# Nanobody variants against a DUF2489 protein

The target was a DUF2489 domain-containing protein from Myxococcales.

Target sequence: MAEVPPTIRMQLCIEDVLRNRVPLFDGVERLLGISEQVPELARDRDLRKLAELLAQVEHLPIGAARAHWQREALHRVDRELMELERRHQDAVFYACRRLQDALGRLLA

Starting nanobody, numbered sequentially along the chain: QVQLQESGGGLVQAGGSLRLSCAASEHIDSIRLVGWFRQAPGKEREFVAAIMWRNGRPYYADSVKGRFTISRDNAKRTQYLQMSSLKPEDTAVYYCAAEEIGPYYAPLEDHFYWGQGTQVTVSS

Modelled complex:
């Protein structure tokens, strides 16, 4: 997969987020990880915003970290995570749509 | 399972043109990206061009931008790579590829189908 440009991988990830194919912050975490391979976006404001939003949920088990939590704790945490997802969905979607435009300009 | 079949490769003089075709064995609504990669002898496989299936937006490697055009025909489940102004450094095996939506937790490489490859040789 190193053969697929990271900019294209970001586009696919953004589509997953915007189409609700991935839990919101799992998608944000993946997107930020891929973006480290795109130095042209190192100072992008929307990526910084996404990083700020992700930091607000870093205390919660997202992705693989969930395996280290007890089931009862996950029930409480999942309600909080769902609340944060609902609260921030519009901000995440806005940043993602702007990133789509930026990626399109880089690849044009 | 989806199978991809390339055609259109061959020998061509520098400055010439070729059109590669790639057909899918069946219709799949979940295909998101189709494209072409190439591998010259002794080199790693590299990206050439791709097109987002739903909106038709193309992407090109810098080395082919302006010379190659990718397109699609939804009705025929076929994508095309029109290659113009070919150079000896374009000599490679060209592979058709398609990305299908898969589980979000699977690595992206698990979402890809690959063709067998077709040889393009550009003589100087």

All structures and binding outcomes here were computed, and none was measured.

## CDR3 aromatics and the target's Leu12–Glu15 patch

The first variant was Tyr104Glu/Phe112Ile, with the starting design as the reference. Binder Tyr104 had rested on target Val22 and Pro23, its backbone hydrogen-bonded to Arg30, and binder Phe112 had covered target Val4. Honestly, the mutant looked like a step backward in the prediction, and it was dropped. Neither new residue held a steady contact, and binder Arg32 lost its salt bridge to target Glu15. Lost aromatic packing probably contributed, though the two changes could not be separated.

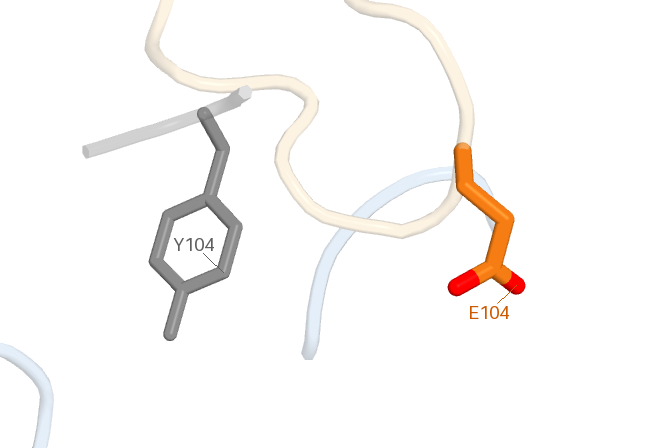
Tyr104Glu, with the old binder overlaid on the new pose, the old side chain gray and the new one orange; target residues, blue in the close-ups, are here too distant to be drawn. Throughout, dashed lines are the polar contacts of just the one model drawn; a bond that most other predictions lack is treated as absent in the text.

Met52Lys/Glu99Leu changed two binder residues, in CDR2 and CDR3, that both lay against target Leu12. In this variant, predicted recognition of the target improved, and it became the reference. Lys52 formed a salt bridge with target Glu15, while Leu99 kept the Leu12 contact. The new charge pair could have explained the gain, as could replacing a carboxylate beside a hydrophobic side chain.

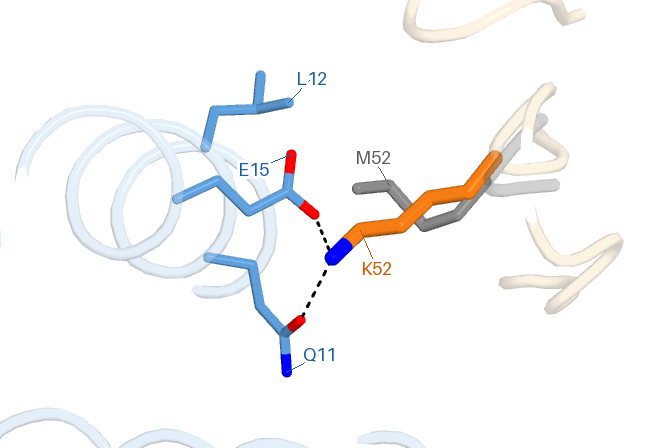
Met52Lys with target Gln11, Leu12 and Glu15.

## The loops around the central contact

Ile101Val shortened a CDR3 residue that leaned on target Arg21. Against the target, this form was predicted to perform on a par with the reference, and it was not kept. Valine still reached Arg21, so the extra carbon seemed to add little.

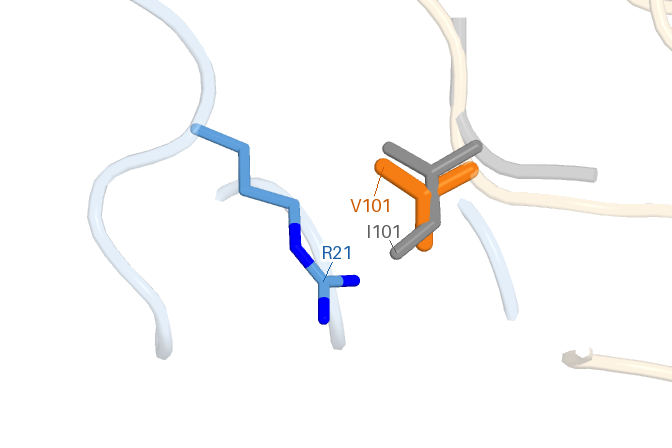
Ile101Val with target Arg21.

Leu33Thr/Tyr105Gly altered binder residues that only grazed target Ile8 and Arg30, respectively. Upon these changes, the complex was predicted to form far less readily, and the reference stood. No reliable pose emerged, and such light contacts did not explain so large a loss. One or both side chains may have supported the shape of the loops, and glycine in particular can loosen a backbone.

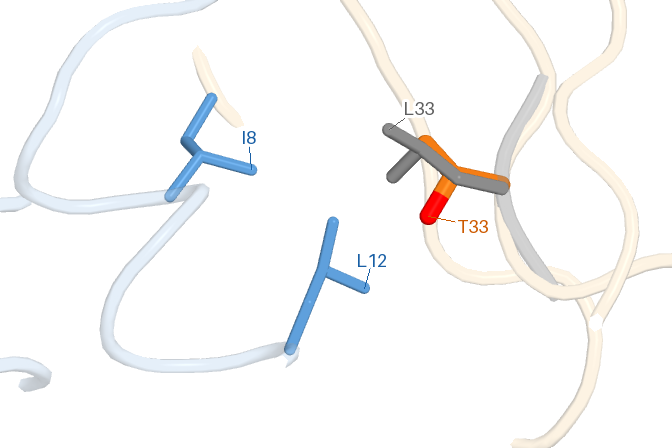
Leu33Thr, overlaid on the earlier design's pose, with target Ile8 and Leu12.

Next came Arg57Lys/Tyr105Trp. Binder Arg57 had hydrogen-bonded to the backbone of target Gly104, and binder Tyr105 had brushed target Arg30. Honestly, the modelled mutant looked like a wash, and neither change was retained. Lys57 only just reached Gly104, and Trp105 had no steady partner, suggesting that neither original contact mattered much in this pose.

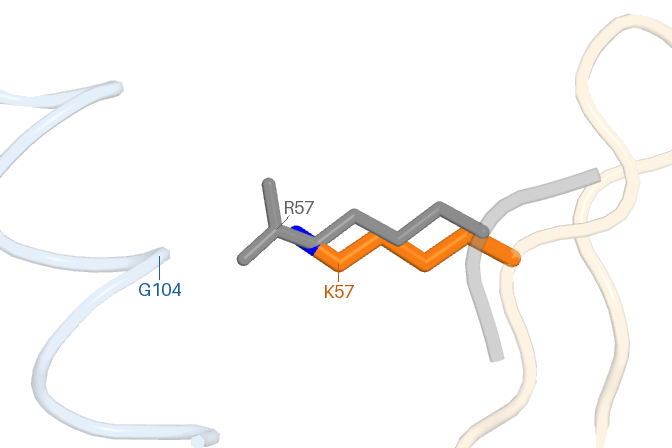
Arg57Lys with target Gly104.

Leu108Ala trimmed a CDR3 side chain that sat against target Arg9. In this variant, computed recognition was far poorer than in the reference, so leucine stayed. Ala108 made no lasting contact, and binder Arg57 and Ile101 let go of target Gly104 and Arg21, respectively. In this pose, the leucine appeared to brace more of the interface than it touched.

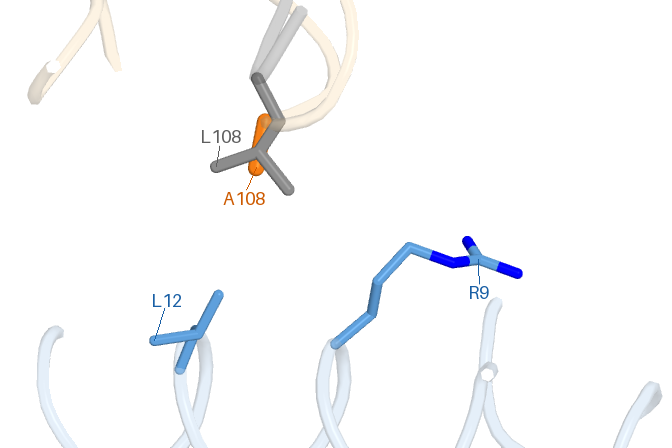
Leu108Ala with target Arg9 and Leu12.

## CDR2 beside target Arg19

Arg54Ser replaced a binder arginine that lay close to the likewise positive target Arg19. Against the target, this form was predicted to perform better, and it became the reference. Ser54 hydrogen-bonded to target Glu15. The small neutral side chain probably relieved charge repulsion while offering the carboxylate a hydroxyl partner.

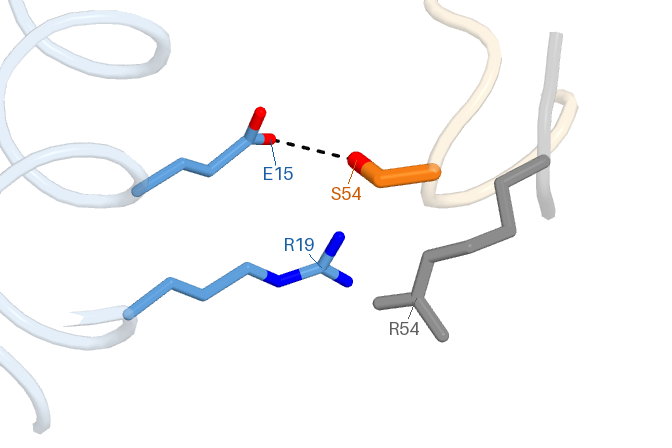
Arg54Ser with target Glu15 and Arg19.

## CDR3 along the target's Arg21 loop

Ala106Tyr put a large ring at a binder position with no steady target contact. Upon this change, the modelled complex formed far less readily, and the variant was set aside. Tyr106 merely skimmed target Arg30, while binder Phe47, Lys52 and Ser54 lost their contacts with target Ile8, Gln11 and Glu15, respectively. With CDR3 arranged this way, accommodating the ring seemed to disturb better contacts elsewhere.

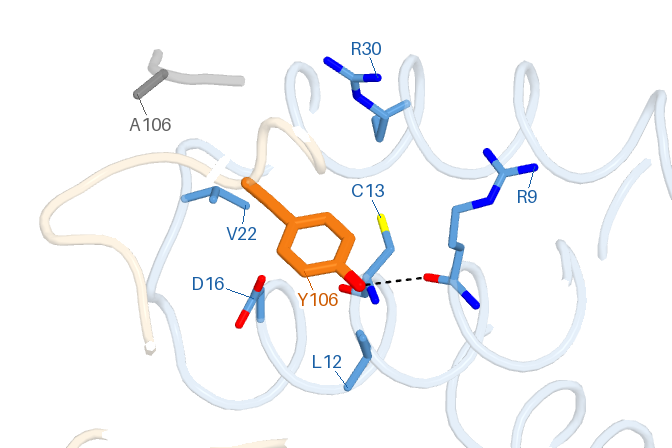
Ala106Tyr, with the old binder overlaid on the new pose, among target Arg9, Leu12, Cys13, Asp16, Val22 and Arg30.

Ile101Ala/Tyr104Asp followed. Binder Ile101 had lain against target Arg21, and binder Tyr104 against target Val22 and Pro23, with a backbone hydrogen bond to Arg30. The mutant looked like an improvement in the prediction and became the reference. The pose shifted, and Asp104 packed against target Arg21 and formed a salt bridge with it, while Ala101 hardly touched it. The backbones of binder Gly102 and Tyr105 also hydrogen-bonded to that arginine. Elsewhere, binder Leu99 reached target Met1, and binder Leu108 left target Arg9.

The network around Arg21 was the likely benefit, but neither change was tested alone. Glutamate at 104 had found no partner in the first variant, so negative charge by itself seemed insufficient. Aspartate's shorter reach or the room left by Ala101 may have mattered.

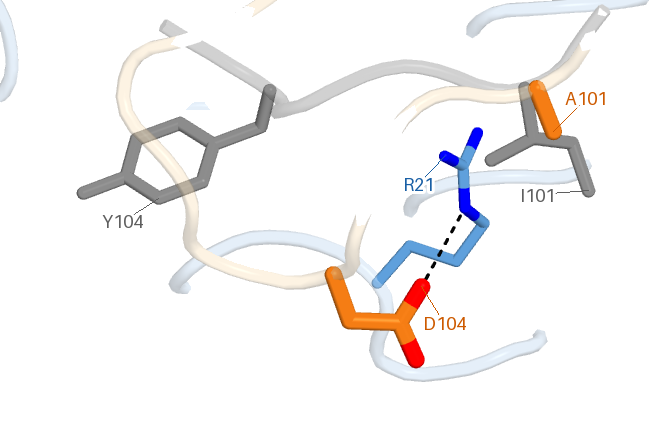
Tyr104Asp and Ile101Ala beside target Arg21, with the old binder overlaid on the new pose.

## Contacts with the target's helices and flanking loops

Tyr59Phe/Asp110Gly removed two polar groups. Binder Tyr59 had rested on target Ile8 and Leu107 and hydrogen-bonded to Gln11, while binder Asp110 had paired with target Arg21, close to the like-charged Asp16. In this variant, predicted recognition was far poorer, and both changes were discarded. Phe59 kept the packing without the hydrogen bond, Gly110 held no contact, and binder Asp104 and Tyr105 no longer packed against target Arg21. Either missing polar interaction could have contributed.

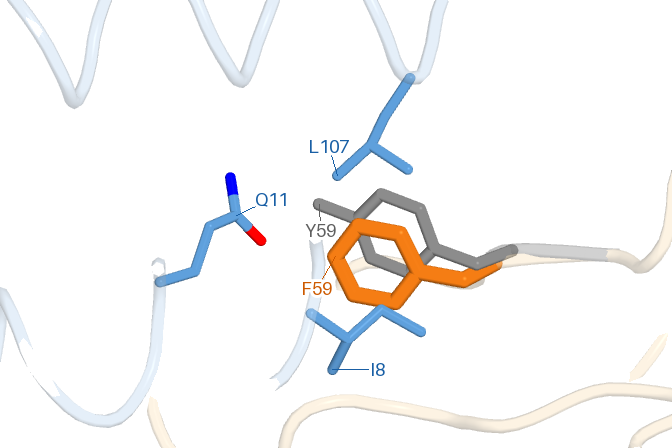
Tyr59Phe with target Ile8, Gln11 and Leu107.

Ala106Tyr was then applied to the current reference, where binder Ala106 still lacked a steady partner. Against the target, this form performed on a par with the reference in the calculation and was not carried forward. Tyr106 now lay against target Val22, Pro23 and Arg30 and hydrogen-bonded to the last, while binder Tyr105 lost its packing with target Arg21. The shifted pose apparently had room for the ring, although the added contacts brought no net gain.

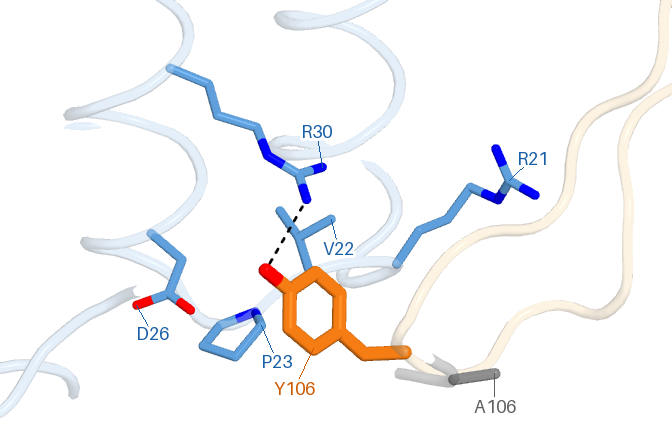
Ala106Tyr with target Arg21, Val22, Pro23, Asp26 and Arg30.

Gly102Trp/Phe112Tyr enlarged two CDR3 residues. Gly102 had made a backbone hydrogen bond to target Arg21, and Phe112 had covered target Met1 and Val4. Upon these changes, the complex was expected to form far less readily, and the reference stood. The pose moved, placing Trp102 against target Arg30, while Tyr112 touched target Val4 and hydrogen-bonded to its backbone. Binder Arg45 lost a salt bridge with target Glu3, and binder Lys52 came off target Gln11 and Leu12. Tryptophan's bulk was a plausible cause, though it was not isolated.

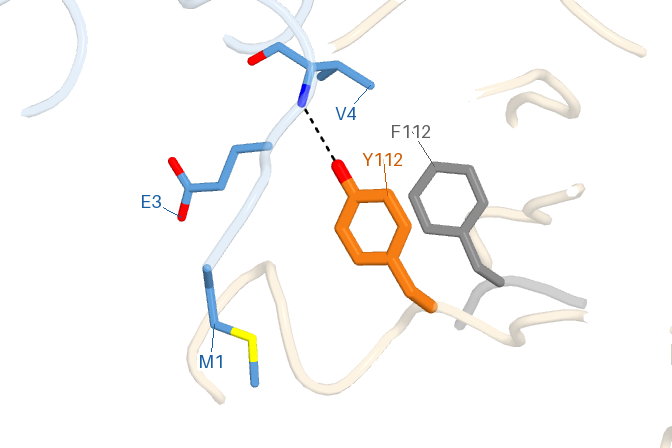
Phe112Tyr with target Met1, Glu3 and Val4.

Asp110Met changed only the binder acid that paired with target Arg21 near Asp16. Honestly, the modelled mutant looked like a step backward, so aspartate stayed. Met110 found target Leu12, but binder Asp104 lost its packing and salt bridge with target Arg21, and binder Tyr59 lost its bond to target Gln11. Asp110 seemed to support the network around the arginine, which outweighed any repulsion from the neighbouring acid.

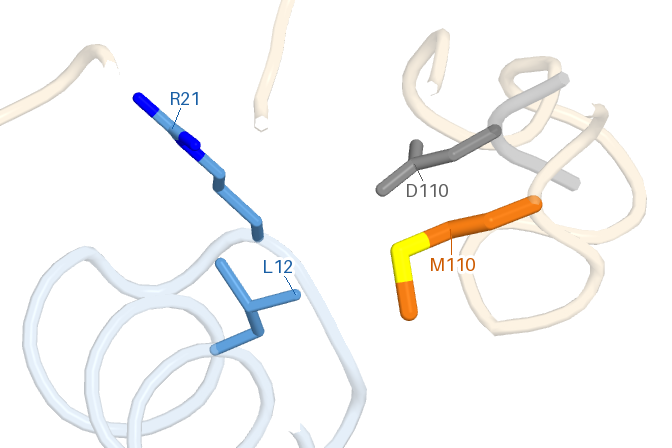
Asp110Met with target Leu12 and Arg21.

Tyr59His/Asp110Leu replaced the binder tyrosine that met target Ile8, Gln11 and Leu107, together with the same partner of target Arg21. In this variant, computed recognition was far poorer than in the reference, and it was dropped. His59 retained the hydrophobic contacts but made no bond to Gln11. Leu110 had no steady partner, and binder Asp104 again disengaged from target Arg21. Both double changes at 59 and 110 fared worse than Asp110Met alone, hinting that the tyrosine hydroxyl mattered, although the different residues at 110 left this uncertain.

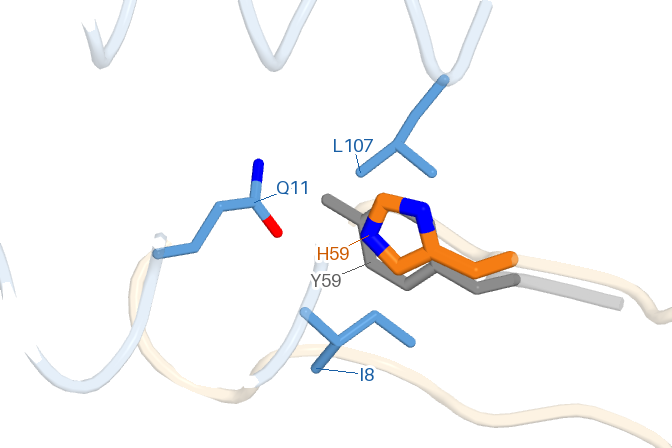
Tyr59His with target Ile8, Gln11 and Leu107.

Leu108Gly removed a binder side chain that had no steady target contact in this reference. Against the target, this form was predicted to do about as well as the reference, which was retained. Gly108 made no contact either. The contrast with Leu108Ala suggested that leucine mattered only in the earlier pose, where it met target Arg9.

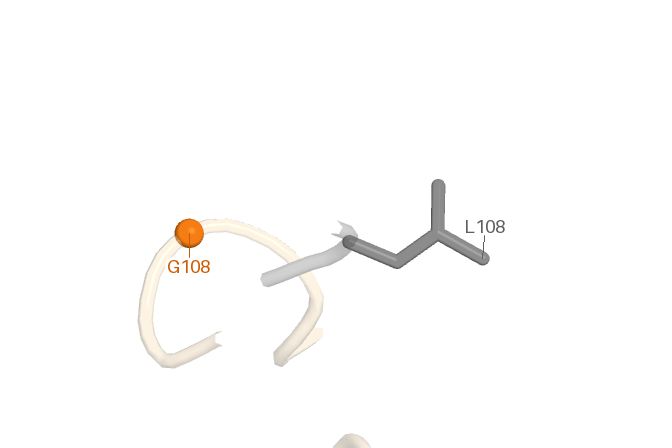
Leu108Gly, with the old binder overlaid on the new pose and no target residue near enough to be drawn.

## The target's acidic pair and N-terminus

Arg32Lys/Gly102Ser changed CDR1 and CDR3. Binder Arg32 had lain on target Leu12, hydrogen-bonded to its backbone and bridged both Glu15 and Asp16, despite the nearby positive Arg21. Binder Gly102 had bonded to that target arginine through its backbone. Upon these changes, the modelled complex formed less readily, and neither was kept. Lys32 retained only the Asp16 salt bridge, and Ser102 had no steady contact. Binder Phe47 also left target Ile8, and binder Asp110 lost its bridge to target Arg21. Lysine probably could not serve as many partners as arginine's broad guanidinium group, and position 102 may have needed glycine's backbone freedom.

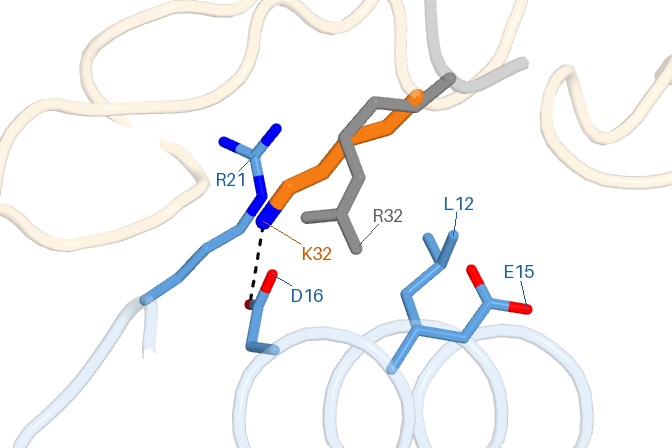
Arg32Lys with target Leu12, Glu15, Asp16 and Arg21.

Phe112Met exchanged the binder ring over target Met1 and Val4 for a flexible hydrophobic chain. In the prediction the mutant looked like a wash, and phenylalanine stayed. Met112 kept only the Met1 contact, while binder Trp114 gained one with target Glu3, perhaps compensating.

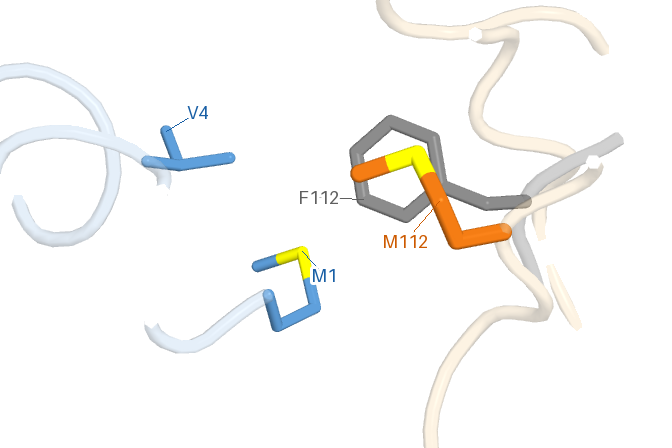
Phe112Met with target Met1 and Val4.

## The whole interface

The best design carried Met52Lys/Arg54Ser/Glu99Leu/Ile101Ala/Tyr104Asp. It was predicted to bind far better than the starting nanobody, and its interface was modelled with confidence.

Final sequence: QVQLQESGGGLVQAGGSLRLSCAASEHIDSIRLVGWFRQAPGKEREFVAAIKWSNGRPYYADSVKGRFTISRDNAKRTQYLQMSSLKPEDTAVYYCAALEAGPDYAPLEDHFYWGQGTQVTVSS

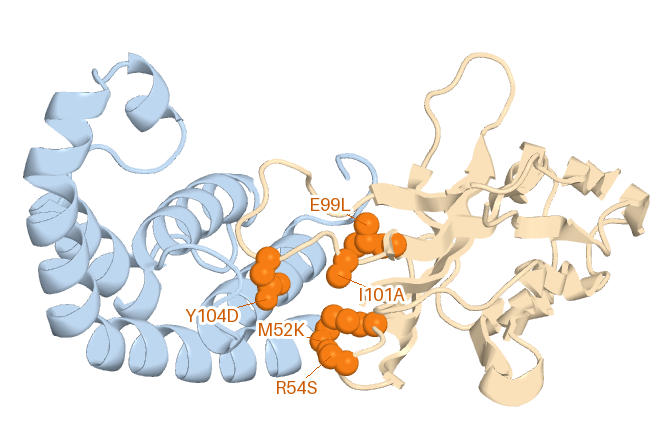
The final complex, with the target pale blue, the binder pale orange and the side chains that differ from the start as orange spheres.

The predictions favored a binder that complemented two charged sites. Target Glu15 and Asp16 were best met by arginine at binder position 32, with lysine at 52 and a small hydrogen-bond donor at 54 also engaging Glu15. Target Arg21 was best met by aspartates at binder positions 104 and 110, backed by the backbones of Gly102 and Tyr105, with alanine at 101.

Hydrophobic contacts surrounded these sites in the favored model. Binder Leu33, Phe37, Phe47, Leu99 and Phe112 covered the target's N-terminal stretch from Met1 to Ile8, where binder Arg45 added a salt bridge to target Glu3, and methionine was tolerated at 112. Binder Tyr59 supplied both a ring for target Ile8 and Leu107 and a hydrogen bond to Gln11.

The predictions disfavored arginine beside target Arg19 and loss of the acid at binder position 110. They also went against paired changes that removed the hydroxyl at 59, gave 102 a side chain, or combined Thr33 with Gly105. Bulk at binder position 106 and truncation at 108 were costly in one pose and neutral in the other, so such changes needed judging afresh once the pose had moved.